# A minibinder against the Phage Tail Collar Domain

A proline set in a helix, with tyrosines and a phenylalanine close by in the sequence, is the landmark of this site on the bacterial Phage Tail Collar Domain. Every structure and outcome here is a computational prediction, unconfirmed by experiment.

Target: MMAPGMDNPFFMRPGFGELPVGSVTAFAGTLGAPDTAGAATTVTPQDYTTNPLEAWGWMFCNGRSLSIYDYPELFAALGYVYGGSGDQFQIPDYRGYFLRGIGTGTNNDPDIGMRQVPPGGQGQSSGVGSTQTFAVETHEHTYNSAPAPATSSSPATAAGAPSSTPTLTTGGPVPGQGQSSPVLVSQYETRPLNVYVNHIIKFTYGLKQFVQ

Starting binder: DDEDDEETDERLDRMRRRLKRIDGRDDDDDERTFRGLRRLLRIVPPAFRRQILRNMAAVLDVNPKDAGVFRRFLRRLARRLRRLRRRLRRRRR

Structure prediction before any mutation:
């Protein structure tokens, strides 16, 4: 039931509005192992399998190595920026990352000089693909304390004893009290409320197996 | 424009000369491949062309003694660009 050109529902018309190869977007669907509702609390590595999206020209950004022969369009867009050698290159591994627009030439990334190149890659430390680790903006809290008494027990024996105010630090952050949805304290990161999606990358402008 | 097209041609010519220095070959298949790529890259905006050309040259840099890797990659890239060009032509009415 297929006619040339216009009536094939599986033929994607290339053209205006098509994303460039190398474009990354969020995919909210699950691929890989079925969701076992109520059974598991951890995501397993097989949840990141890629096969159905690859039939549509998209793959997960999971850092895999690819042949430059089999993915030449993607290599032309990315090069070895994210890694690889010889006839292999790597795609980015965006699992667990928040993506941020490049800040070069702006004041929107004040720590841009501390960014790192992609591990194993040939990218620039301030360019696309560079990474930035966890940080919290510096802050201090002042408080008033009563000065220590000049004589705590025996002023005659302490004649001439120096009076000093010890340097004090507060404890670390604690969860808020009395809140119905308290903000958690994390030992390892500062983070906003968030939700997981899969980052996917377009690797080709067309797959010929949909045209018969 | 003409300046971007000349830059593309010059960079492809440099890569072809580098390829010949690796193994001494500059046969009819290489000529057809580079000629085809010259035409195909003109369908790509100039900023993307420069990135593509840089990444093509990187294959030679990473594989300085194996011309086969570069030749095979070029054939696969050219095939995909021809497919893209055909789709873009269908939209020109």
């Amino acid at each position: 039931m297929m006619a040339p050109g216009m009536d094939n529902p599986f033929f994607m018309r290339p053209g205006f509005g098509e994303l460039p190869v190398g474009s990354v977007t969020a995919f909210a669907g699950t691929l890989g192992a079925p969701d076992t509702a109520g059974a598991a609390t951890t995501v397993t590595p097989q949840d990141y399998t890629t096969n159905p999206l690859e039939a549509w020209g998209w793959m997960f950004c999971n850092g895999r190595s690819l042949s430059i022969y089999d993915y030449p369009e993607l290599f032309a867009a990315l090069g070895y920026v994210y890694g690889g050698s010889g006839d292999q290159f790597q795609i980015p591994d965006y699992r667990g990352y928040f993506l941020r627009g490049i800040g070069t030439g702006t004041n929107n990334d004040p720590d841009i000089g501390m960014r790192q190149v992609p591990p194993g890659g040939q990218g620039q430390s301030s360019g696309v693909g560079s990474t930035q680790t966890f940080a919290v903006e510096t802050h201090e809290h002042t408080y008033n304390s009563a000065p220590a008494p000049a004589t705590s027990s025996s002023p005659a024996t302490a004649a001439g004893a120096p009076s000093s105010t010890p340097t004090l630090t507060t404890g670390g952050p604690v969860p808020g009290q009395g809140q119905s949805s308290p903000v958690l304290v994390s030992q390892y990161e500062t983070r906003p409320l968030n939700v997981y999606v899969n980052h996917i990358i377009k690797f080709t402008y067309g797959l010929k197996q949909f045209v018969q | 424009d003409d300046e971007d097209d000349e830059e593309t041609d010059e960079r492809l010519d440099r890569m072809r000369r580098r390829l010949k220095r690796i193994d001494g070959r500059d046969d009819d298949d290489d000529e057809r491949t580079f000629r085809g790529l010259r035409r195909l890259l003109r369908i790509v905006p100039p900023a993307f062309r420069r990135q593509i050309l840089r990444n093509m040259a990187a294959v030679l840099d990473v594989n300085p003694k194996d011309a086969g890797v570069f030749r095979r990659f070029l054939r696969r890239l050219a095939r995909r660009l021809r497919r893209l060009r055909r789709r873009l032509r269908r939209r020109r009415r």

The 93-residue binder, our first running best, meets the target mainly through helices 3 and 4 and the loop between them.

## N63→S

Binder N63, in that loop, packs against target G86 and hydrogen-bonds to its backbone. It would seem that N63→S leaves predicted affinity far lower. No reliable pose emerges; serine may be too short to reach the same backbone.

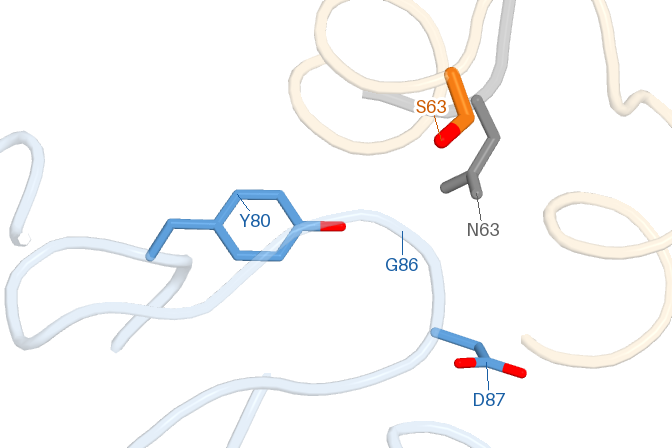
N63→S near target Y80, G86 and D87, with the old side chain gray, the new one orange and target residues blue. Here and below, any dashes link polar atoms that lie close in one sampled model; some don't hold up in repeat predictions, and the text doesn't count them.

## R76→A

On binder helix 4, R76 lies against target Y69 and P72, hydrogen-bonds to the Y69 backbone and forms a salt bridge with D70. Computed for R76→A: tighter binding, making this the running best.

Alanine keeps the packing without the polar links, and binder Q51 gains a hydrogen bond to the backbone of target A77. Perhaps the long arginine costs more to immobilize than those links repay, and a methyl lets the helices settle.

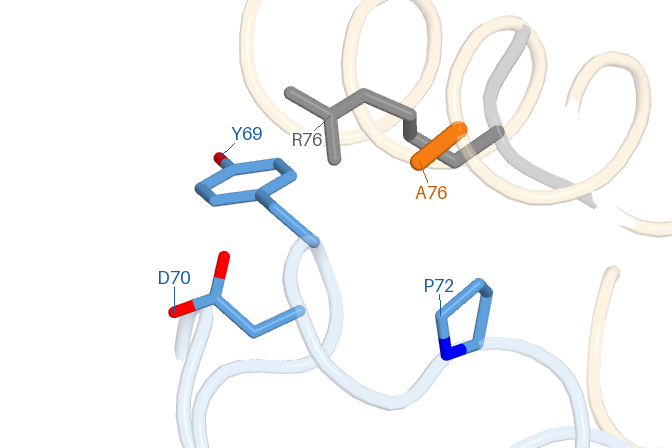
R76→A beside target Y69, D70 and P72.

## V59→A

Binder V59, on helix 3, rests on target I68 and F75. Once V59→A is introduced, the predicted interaction weakens sharply. The model cannot place the binder with confidence, plausibly because alanine leaves this hydrophobic patch underfilled.

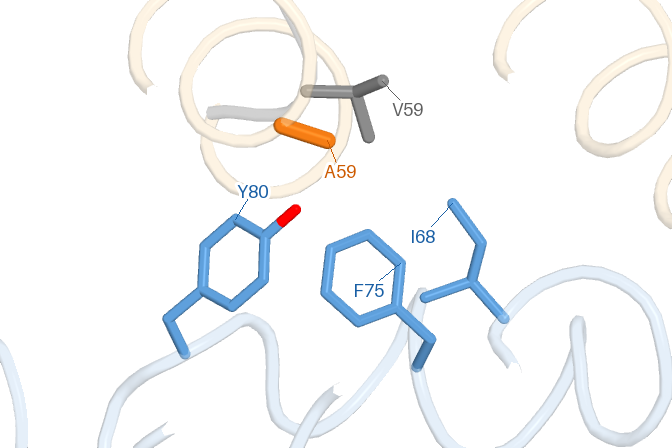
V59→A with target I68, F75 and Y80.

## V62→R/V69→I/L88→V

Binder V62, on helix 3, touches target Y80 and S85; on helix 4, V69 touches target D87 and L88 touches P14. Applied to the running best, V62→R/V69→I/L88→V is predicted to strongly disfavor binding.

Arginine stays on target Y80 and hydrogen-bonds to the G84 backbone, but loses S85. Isoleucine remains on D87, while the new valine meets target M12. This candidate alone cannot apportion the loss.

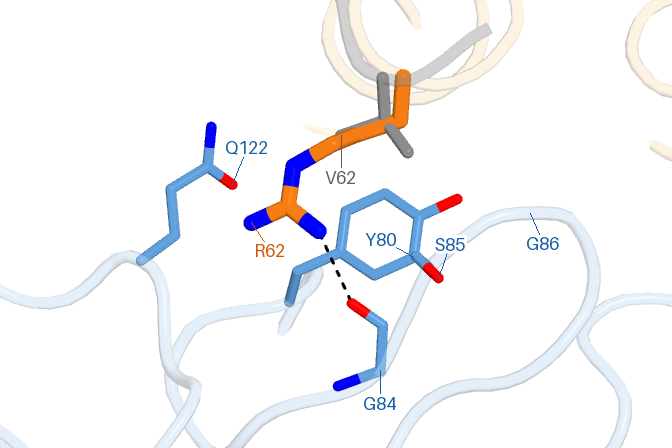
V62→R among target Y80, G84, S85, G86 and Q122.

## I43→V/R54→D/D66→N

Binder I43 (helix 2), R54 (helix 3) and D66 (loop) have no lasting contact with the target. Once I43→V/R54→D/D66→N is made, the modelled interaction is severely undermined. No dependable pose remains, and the contacts do not explain why; the binder's own fold may suffer.

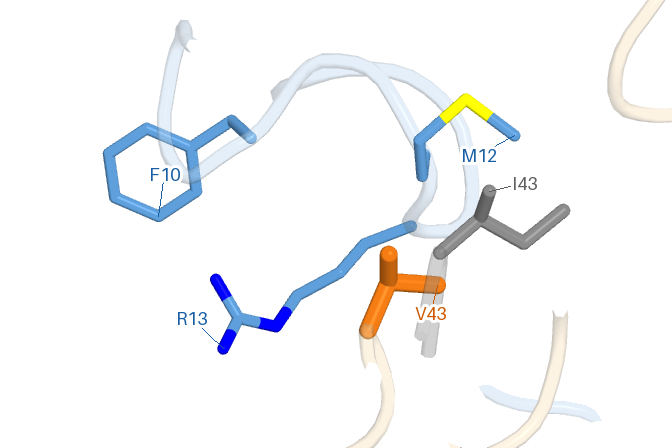
I43→V with target F10, M12 and R13.

## R90→K

In the binder's tail, R90 only grazes target M12 and R13. Following R90→K, the binder is expected to bind about as tightly as the running best, which stays. Lysine keeps the charge and makes no persistent contact, so little seems to be at stake here.

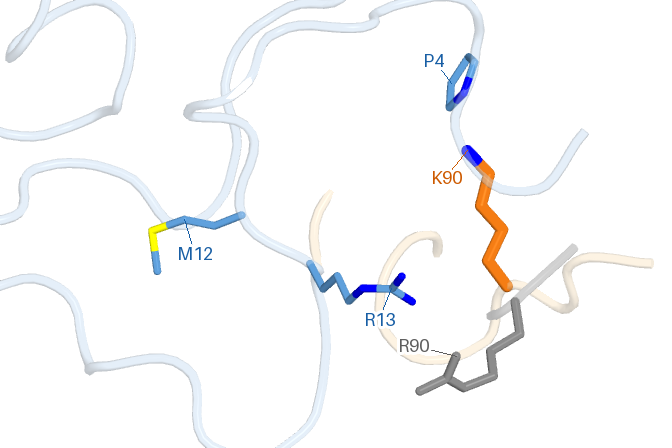
R90→K near target P4, M12 and R13.

## A58→I/F73→H/L84→I

Binder A58, on helix 3, touches target Y80. On helix 4, F73 nestles among target I68, Y69, P72 and F75, and L84 leans on Y205. It would seem that A58→I/F73→H/L84→I leaves predicted affinity much lower.

The placement becomes uncertain. A polar histidine could suit that hydrophobic patch poorly, but either branched isoleucine might also pack badly.

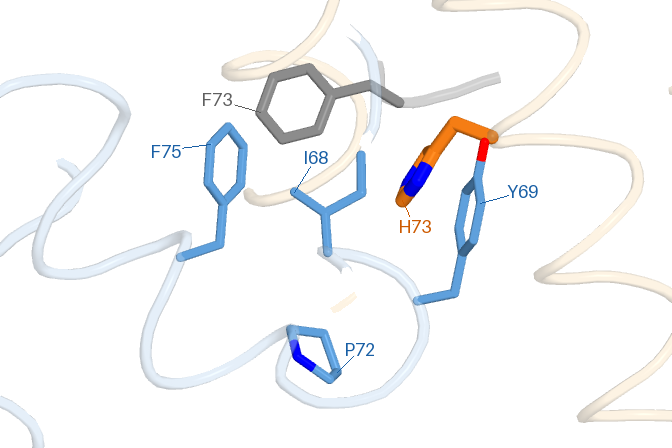
F73→H facing target I68, Y69, P72 and F75.

## R80→N

Binder R80, on helix 4, packs along target P72 and E73, forming a salt bridge with E73 and a hydrogen bond with T204. Computed for R80→N: much weaker binding.

Asparagine retains the packing but neither polar link. This position probably needs arginine's reach and positive charge opposite the glutamate.

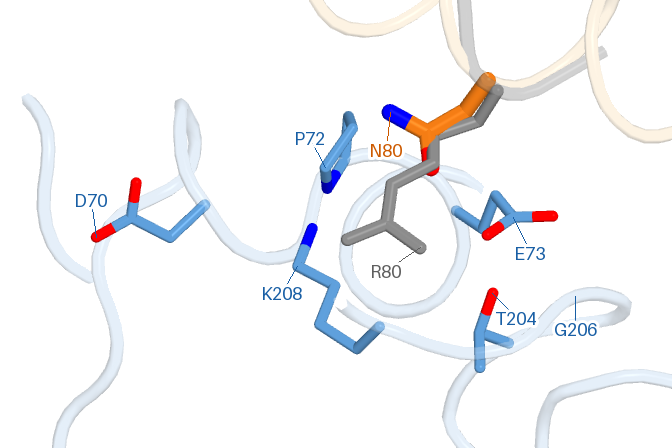
R80→N with target D70, P72, E73, T204, G206 and K208.

## N63→M/R85→M/R87→L

Binder N63 holds the target's G86 backbone. On helix 4, R87 hydrogen-bonds to the backbone of target Y205, while R85 has no stable contact. Once N63→M/R85→M/R87→L is introduced, the predicted interaction weakens greatly.

No trustworthy pose results. Neither methionine nor leucine can donate a side-chain hydrogen bond, a plausible cause that fits the serine result at 63, though no substitution is isolated.

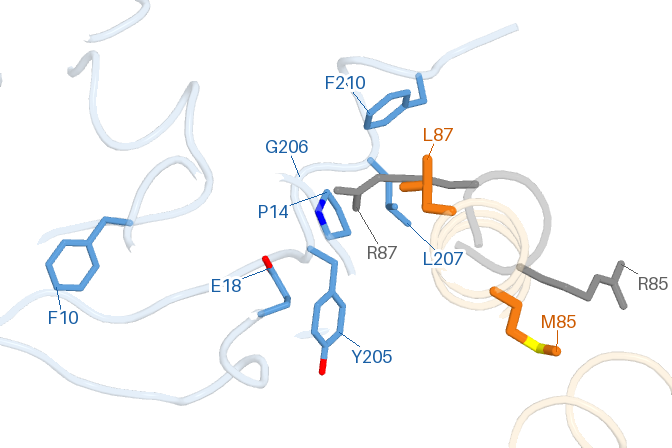
R87→L and R85→M with target F10, P14, E18, Y205, G206, L207 and F210.

## V69→I/R85→E/L88→V

Binder V69 and L88 touch target D87 and P14 respectively, and R85 stays clear. Applied to the running best, V69→I/R85→E/L88→V is roughly binding-neutral in the prediction and is not kept.

Isoleucine still meets D87, while glutamate and valine hold no regular contact. Since V69→I and L88→V are tolerated here, V62→R becomes the likeliest cause of the earlier loss, perhaps through its bulk or charge.

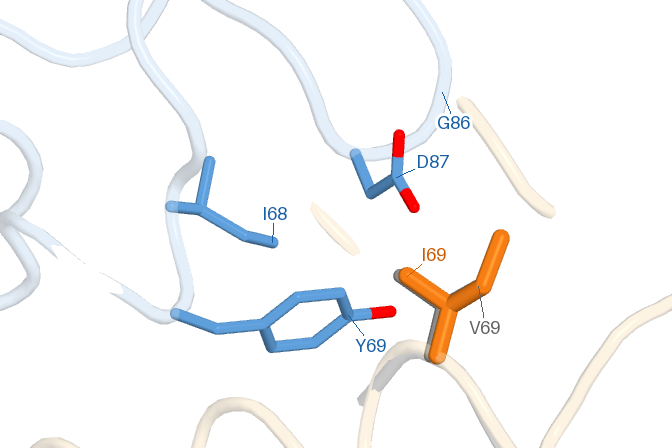
V69→I near target I68, Y69, G86 and D87.

## F73→L/R90→I/R91→Y

Binder F73 covers target I68, Y69, P72 and F75; in the tail, R90 brushes target M12 and R13, and R91 brushes M12. Once F73→L/R90→I/R91→Y is made, the computed interaction is badly undermined.

Leucine loses Y69, and the new tail residues find no lasting partner. The pose shifts, taking binder V59 off target I68 and bringing binder R83 near the like-charged target K208. Losing the flat ring is a reasonable suspect, although the tail changes too.

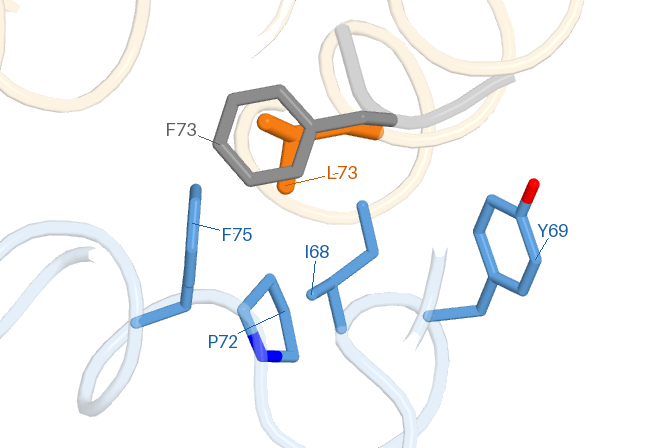
F73→L against target I68, Y69, P72 and F75.

## N55→F/F73→I/L88→I

Binder N55, on helix 3, hydrogen-bonds to the backbone of target A76 and A77 and packs on A76 and G79. Binder F73 occupies the patch around target F75, and L88 touches target P14. Following N55→F/F73→I/L88→I, the binder is expected to bind far less tightly.

There is no convincing pose to inspect. Phenylalanine cannot replace the amide's hydrogen bonds and position 73 again loses its ring; either could matter.

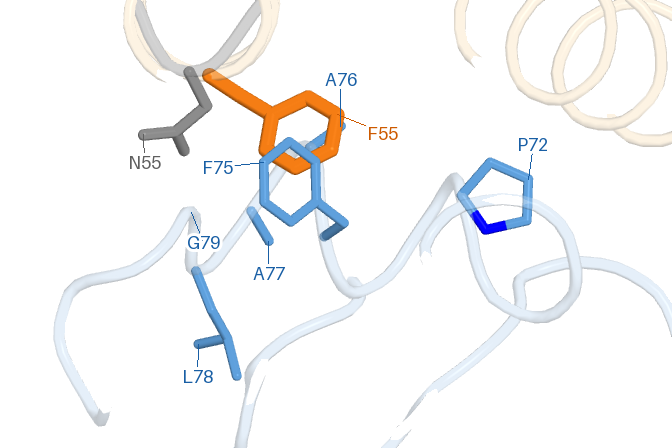
N55→F, laid onto the earlier design's pose, with target P72, F75, A76, A77, L78 and G79.

## V69→I

Here the change at binder V69, which contacts target D87, comes alone. It would seem that V69→I leaves predicted affinity about where it was, so the running best stands. The contact persists, and an extra carbon probably offers little to an aspartate.

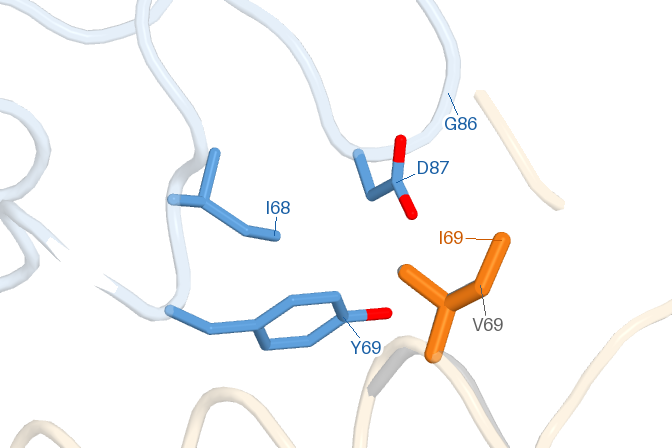
V69→I, with the old binder laid onto the new pose, near target I68, Y69, G86 and D87.

## I43→V/A76→S/R89→L

Binder A76 sits against target Y69 and P72. Binder I43 has no regular partner, and R89, on helix 4, skims target M12. Computed for I43→V/A76→S/R89→L: weaker binding.

Serine keeps the packing and restores a hydrogen bond to the Y69 backbone; valine and leucine make no steady contact. As with arginine, that bond may not repay burying a polar group, but the other substitutions could be responsible.

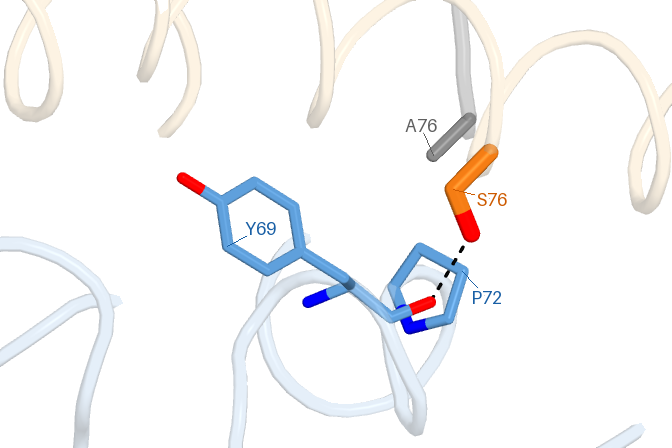
A76→S beside target Y69 and P72.

## V44→F/Q51→T/V59→L

Binder V44, in a loop, is off the interface. On helix 3, Q51 touches target A77 and hydrogen-bonds to its backbone, and V59 rests on target I68 and F75. Once V44→F/Q51→T/V59→L is introduced, the predicted interaction strengthens, and this candidate becomes the running best.

Phenylalanine reaches target Y205, threonine keeps only the packing on A77, and leucine stays on I68 and F75. Binder L77 gains target A76, while binder V69 leaves target D87 and binder F73 leaves target Y69. Added hydrophobic burial is a plausible reason, consistent with the alanine result at 59, but the credit cannot be divided.

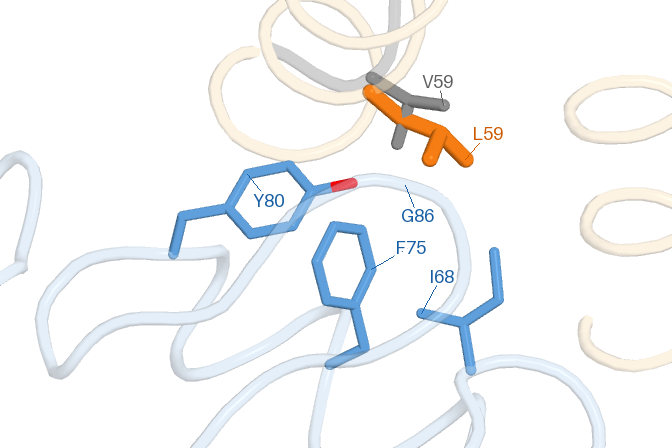
V59→L with target I68, F75, Y80 and G86.

## L84→F

Binder L84 packs against target Y205. Applied to the running best, L84→F is predicted to be essentially binding-neutral and is not carried forward.

The ring keeps Y205 and adds target E18, and binder L77 picks up target E73. Target R13 gains a salt bridge with binder D1 but also lies near the like-charged binder R49, so gains and costs may cancel.

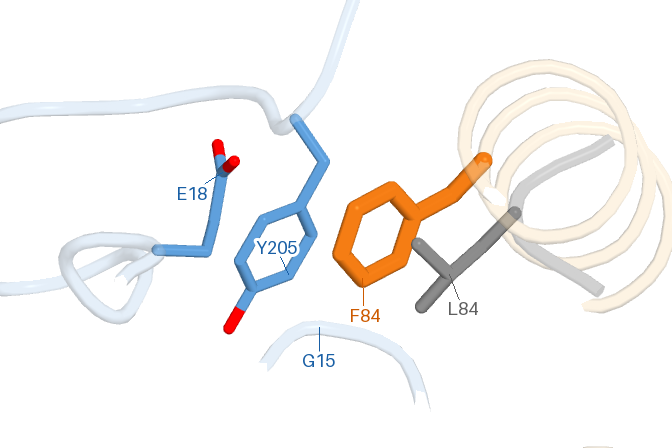
L84→F with target G15, E18 and Y205.

## The design carrying V44→F/Q51→T/V59→L/R76→A

The best design overall has a confidently modelled interface and is predicted to bind far better than the start.

Final binder: DDEDDEETDERLDRMRRRLKRIDGRDDDDDERTFRGLRRLLRIFPPAFRRTILRNMAALLDVNPKDAGVFRRFLRALARRLRRLRRRLRRRRR

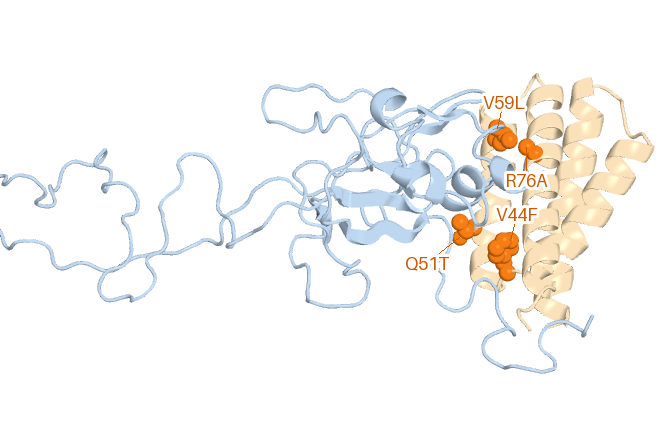
The whole final complex, target pale blue and binder pale orange, with side chains that differ from the start as orange spheres.

## What this target wants

The predictions favor hydrophobic cover over target I68, P72 and F75: valine or leucine at binder 59, phenylalanine at 73 and a small alanine at 76. Binder F44 and either leucine or phenylalanine at 84 suit target Y205, and a compact valine at 62 suits target Y80.

Around this packing, they favor asparagine at binder 63 for the target's G86 backbone and arginine at 80 for target E73. Binder N55 and R87 also bond to target backbone, R87 pairing with E18 as well, though each is changed only alongside other residues. Binder 69, 85, 88 and 90 tolerate some variation.

The predictions argue against shortening binder 59, 63 or 80 and against arginine at 76. More tentatively, they disfavor arginine at 62 and any of the replacements tried for the phenylalanine at 73.